Biochemist: An arginine on a loop of the target, a bacterial TfoX/Sxy family protein, meets several side chains of our nanobody. What are the sequences?

Target: MDTAERYATVVKALRRSRGVTTDAKGGFGTGALKTNDRIFAMLASGDRFVVKLPRSRVDALVDAGEGERYDPRHDGRLMKEWLVVGSRDGARWLALAKEALQFVRG

Starting nanobody: EVQLLESGGGLVQPGGSLRLSCAASGRLSDLLSVAWFRQAPGKERELVSEIFDDGDTNYADSVKGRFTISRDNSKNTLYLQMNSLKPEDTAVYYCNAGREAGGRRYDYWGQGTLVTVSS

Here is the predicted structure of the unmutated complex.
């Protein structure tokens, strides 16, 4: 299963959750996942699956070797509350996306 | 599909202030971030500041404490408040918006507004 298909599976699982929206303009499963008009998960440039998590959680996951901090422009400016997920496991992606949904939802 | 138009540039003395605006059309709600870049003559375009959909901000080290990025969603407009301007801030300033989708980044650029800081 390629990266785009894996992400689309996450979108399919979450699109019916309360308050979750996604843009399908470029095809189903391509747009960022949003709640309250804020992005919590997306498939970013370079096929990076990124999720928005509290800084302490990002720190812990990076320290555990489960991802790296997100650099949106590939210019060395690292985001503190965005994790690039290291795993290629769709179940792990969904779990982290659910965690991100809870964080951004408040 | 997103169009960006900058305004507010001009000539100002060192230590002065200017406020840049970027009027946007299209669907800003689909964008992770919007940013100001600048390009001085003979130099590469550089990121000045960026504001994300959650209000998080970034600034180049050279402008921290002097420049403030903000946006007004009701007016679909982005701002850059530039205080304590220096001759080194002289550049064409560009509004940029980036959309991340499908493993790709799509960039939208305005035409730029000139800022000249000179005594």

Structural biologist: That residue is Arg73, with each chain numbered sequentially. Every structure and verdict on binding here is computed, with no experiment behind it.

Biochemist: The starting nanobody is our template. How does it take Leu32Phe with Glu100Leu?

Structural biologist: The pair scores far below it, with no reliable binding mode. In the template, CDR1's Leu32 rests against the target's Met42, Tyr70 and Trp82, while CDR3's Glu100 hydrogen-bonds to Tyr70 and the Ser45 backbone. A leucine side chain cannot make those bonds, but this round doesn't separate the mutations.

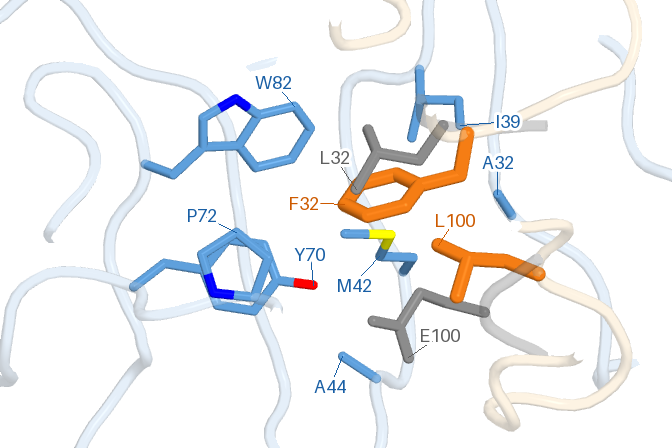
Leu32Phe and Glu100Leu overlaid on the template pose near Met42, Tyr70 and Trp82, with old side chains gray, new ones orange and target residues blue. Here and below, any dashes link polar atoms that lie close in one sampled model; a bond that most other predictions lack is treated as absent in the text.

Biochemist: Asp53Lys with Gly103Ser?

Structural biologist: They are predicted to be strongly deleterious, leaving the placement uncertain. CDR2's Asp53 normally bonds to the target's Ile39 backbone, and CDR3's Gly103 pairs backbone to backbone with its Leu43 and Gly46. Either charge reversal or crowding could be responsible.

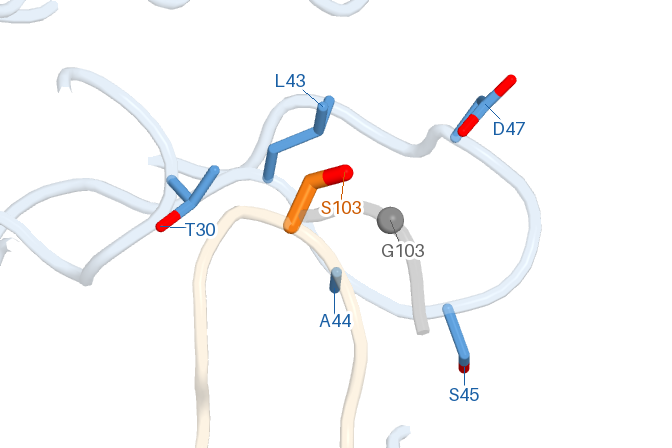
Gly103Ser overlaid near Leu43, Ala44 and Ser45.

Biochemist: Leu32Gly and Asn96Asp?

Structural biologist: These score far below the template, without a trustworthy pose. Glycine removes the hydrophobic side chain, and aspartate alters CDR3's hydrogen-bonding partner for Arg73. Their separate effects are unknown.

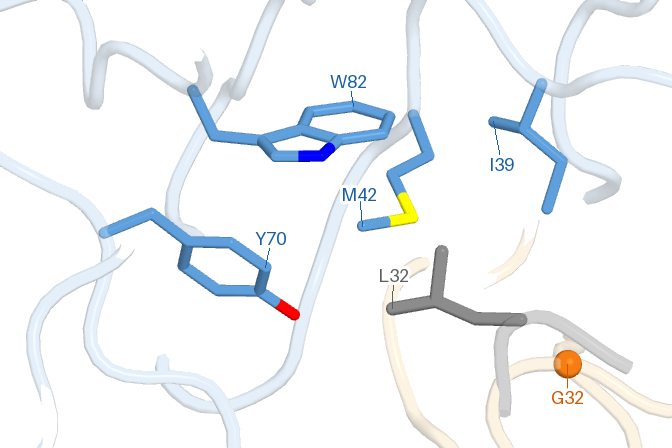
Leu32Gly overlaid near Met42, Tyr70 and Trp82.

Biochemist: Arg105Gln, in CDR3?

Structural biologist: It is predicted to be highly deleterious, and no dependable complex emerges. Arg105 lies against the target's Arg73, so removing charge repulsion might seem helpful. Arginines can stack, though, and that packing may matter more.

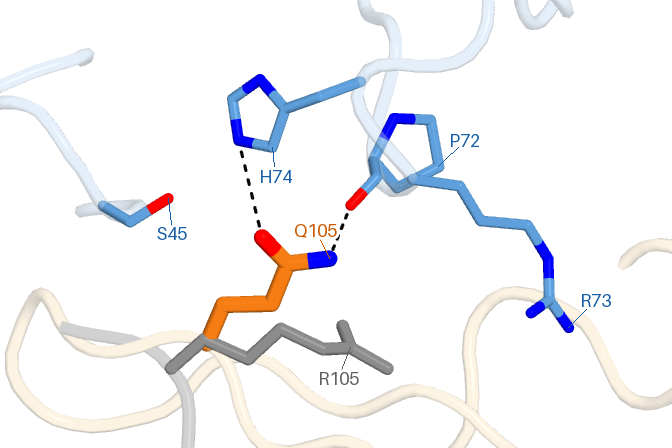
Arg105Gln near Pro72 and Arg73.

Biochemist: Ala101Gly, in the same loop?

Structural biologist: That scores below the template. Both residues only graze the target's Thr30 and Leu43, and Glu100 even gains a hydrogen bond to Ser45. The contacts don't explain the decline; perhaps glycine loosens the loop.

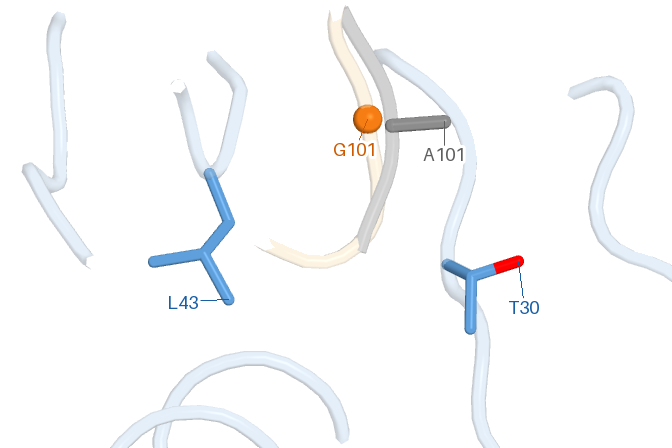
Ala101Gly beside Thr30 and Leu43.

Biochemist: Leu32Val?

Structural biologist: A strongly deleterious effect is predicted. Valine keeps no consistent target contact, the pose shifts, and Glu100 comes away from Met42. The shorter side chain apparently cannot reach the hydrophobic patch.

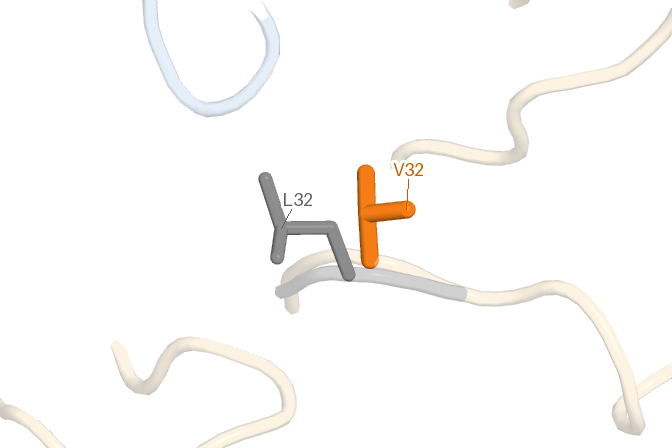
Leu32Val, with the old binder overlaid on the new pose and no target residue close enough to draw.

Biochemist: Asn96Trp?

Structural biologist: It scores below the template. Packing replaces the hydrogen bond to Arg73, and the nanobody's Glu50 stops packing against that arginine. Although Arg105 gains a bond to the target's Pro72 backbone, a small polar partner seems to suit Arg73 better.

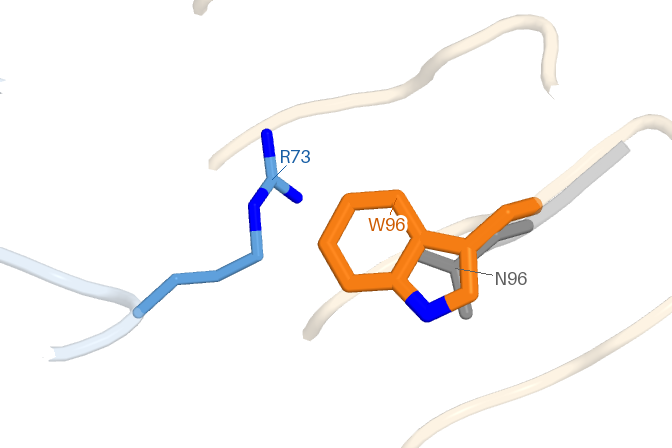
Asn96Trp beside Arg73.

Biochemist: Glu100Tyr?

Structural biologist: This scores far below the template, with no credible pose. Glutamate fits against the target's Met42 and Ala44 while accepting hydrogen bonds, a job that a bulky ring probably cannot do.

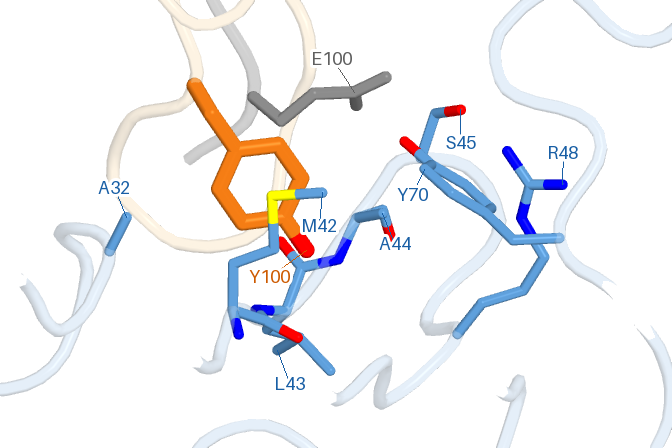
Glu100Tyr overlaid near Met42, Ala44, Ser45 and Tyr70.

Biochemist: And Glu100Asp?

Structural biologist: It is predicted to be deleterious. Aspartate keeps the bonds to Ser45 and Tyr70 and adds a salt bridge with the target's Arg48, but loses Met42. Despite other new contacts, Gly103 also loses its bond to Gly46. Length appears to matter alongside charge.

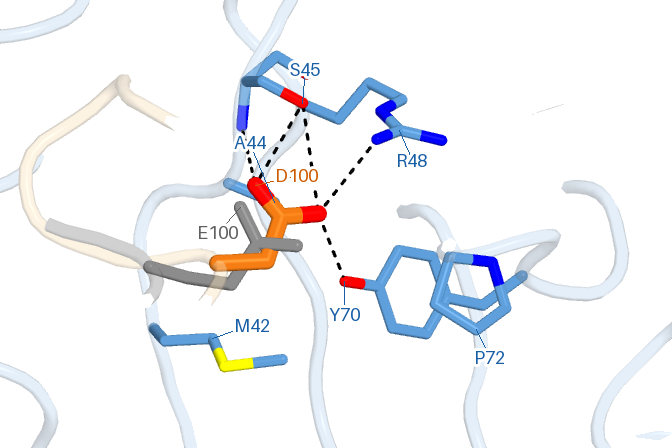
Glu100Asp among Met42, Ser45, Arg48 and Tyr70.

Biochemist: Ser29Arg, in CDR1?

Structural biologist: The prediction is neutral, so the template stays. Serine brushes the target's Lys34, whereas arginine forms a salt bridge with its Asp37. Exposed ion pairs often gain little over contact with water, which may apply here.

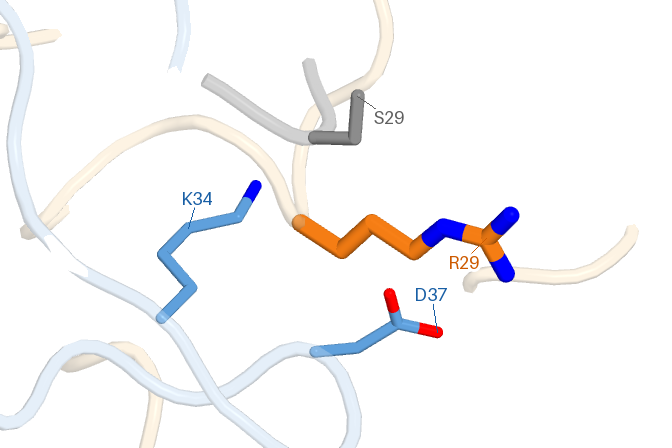
Ser29Arg near Lys34 and Asp37.

Biochemist: Leu32Phe alone?

Structural biologist: It scores above the template and replaces it. Phenylalanine keeps Met42, Tyr70 and Trp82 and also reaches Pro72, while Asp53 gains packing on the target's Arg38. The ring seems to fill the patch better, which points to Glu100Leu as the problem in the first round.

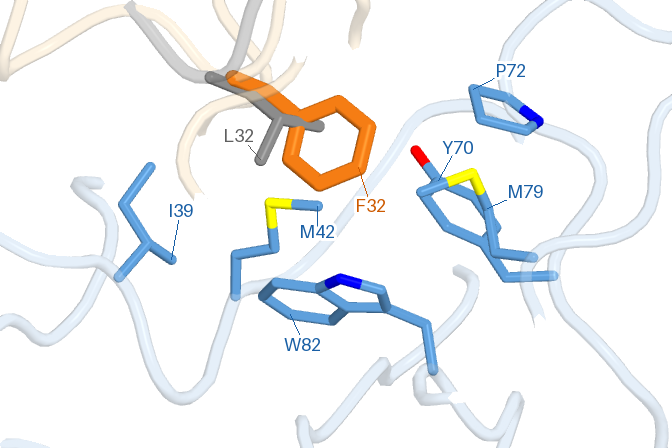
Leu32Phe among Met42, Tyr70, Pro72 and Trp82.

Biochemist: Gly103Pro?

Structural biologist: That is predicted to be severely deleterious, and the placement becomes unreliable. Proline lacks an amide hydrogen and restricts the backbone, probably disrupting the pairing with Leu43 and Gly46.

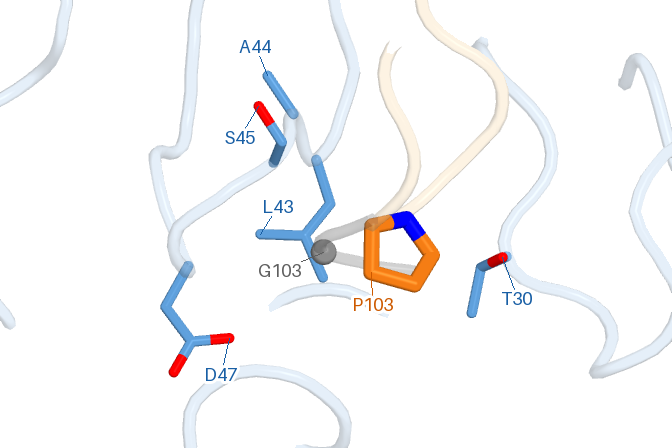
Gly103Pro overlaid near Leu43, Ala44 and Ser45.

Biochemist: Asp53Asn?

Structural biologist: It is predicted to be beneficial and joins Phe32 in the template. Asparagine keeps the packing and backbone bond with Ile39 but loses Arg38, while Ser29 trades a hydrogen bond to Asp37 for packing. The contacts offer no clear reason, though a neutral amide may be easier to bury.

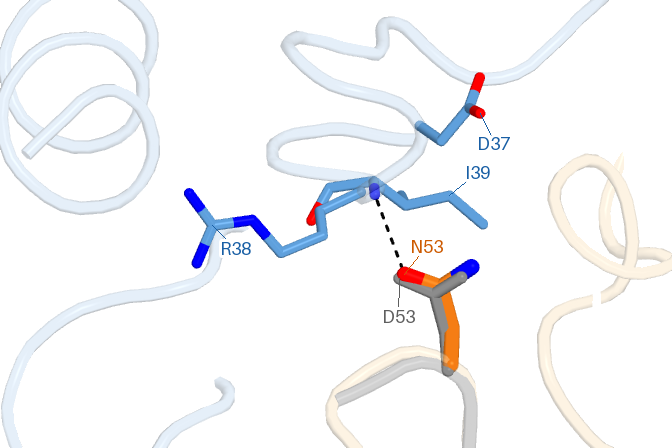
Asp53Asn near Asp37, Arg38 and Ile39.

Biochemist: Arg105Asn?

Structural biologist: It scores below the template. Asparagine escapes the like charge of Arg73 but only skims Ser45. The nanobody gains contacts with the target's Phe28 and Thr30, yet its Asp54 loses Trp82 and its Arg99 loses a salt bridge with Asp23. Arg105 may help position the loops.

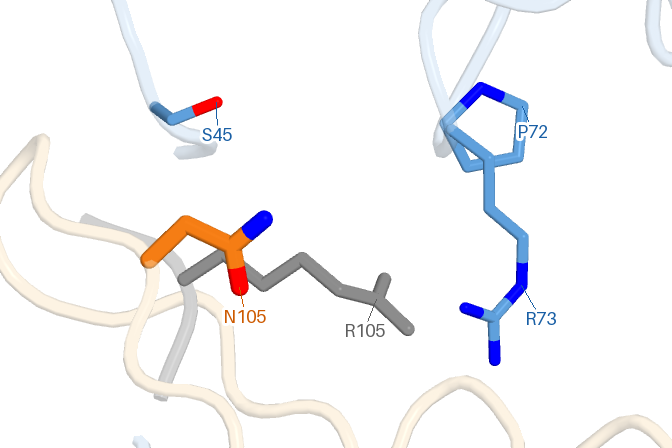
Arg105Asn near Ser45, Pro72 and Arg73.

Biochemist: Asn58Tyr with Gly98Leu?

Structural biologist: Together they are predicted to be beneficial, and both enter the template. CDR2's Tyr58 lies against the target's Arg77, as asparagine does. CDR3's Leu98 covers Pro72 and Arg73, where glycine has no stable contact. The nanobody's Ser33 gains a hydrogen bond to Arg73 and Glu50 a salt bridge with Arg77, although Asp54 loses Trp82. The credit belongs to the pair.

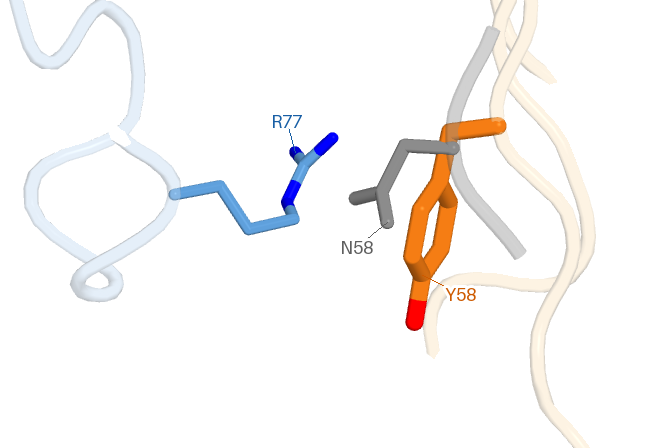
Asn58Tyr beside Arg77.

Biochemist: Leu98Thr?

Structural biologist: It scores about level with the template, which keeps leucine. Threonine hardly reaches Arg73 and Ser33 loses its bond there, but Asp54 regains Trp82. Leucine's packing therefore looks dispensable, or is compensated.

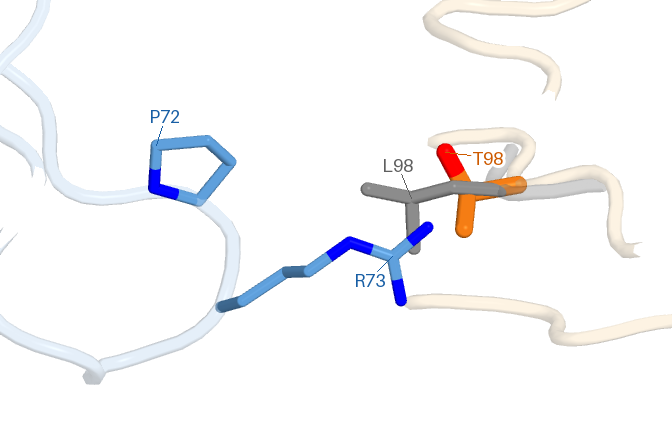
Leu98Thr near Pro72 and Arg73.

Biochemist: Which design is best overall?

Structural biologist: The one carrying Leu32Phe, Asp53Asn, Asn58Tyr and Gly98Leu. It scores far above the start, with a confidently predicted interface.

Final nanobody: EVQLLESGGGLVQPGGSLRLSCAASGRLSDLFSVAWFRQAPGKERELVSEIFNDGDTYYADSVKGRFTISRDNSKNTLYLQMNSLKPEDTAVYYCNALREAGGRRYDYWGQGTLVTVSS

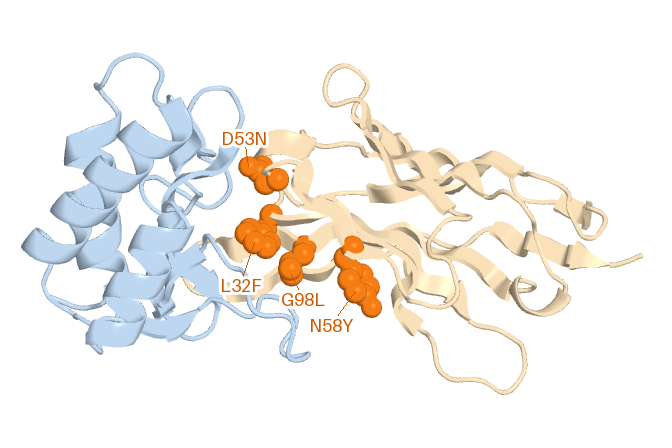
The final complex, target pale blue and nanobody pale orange, with mutated side chains as orange spheres.

Biochemist: What does this target want from a binder?

Structural biologist: The predictions favor a large hydrophobic side chain at nanobody position 32, with phenylalanine the best tried, against the target's Met42, Tyr70, Pro72 and Trp82. In CDR3 they favor Glu100 for Ser45 and Tyr70, alanine at 101, and Gly103 for backbone pairing. The target's Arg73 is surrounded by the nanobody's Phe37, Glu50, Asn96 and Asp107, and arginine is preferred at nearby 105 despite its charge.

A neutral amide suits position 53, and Tyr58 is favored together with leucine or threonine at 98. The changes to avoid are shrinking 32, resizing 100, putting tryptophan at 96 or proline at 103, and swapping Arg105 for an amide. An extra salt bridge alone is no promise of better predicted binding.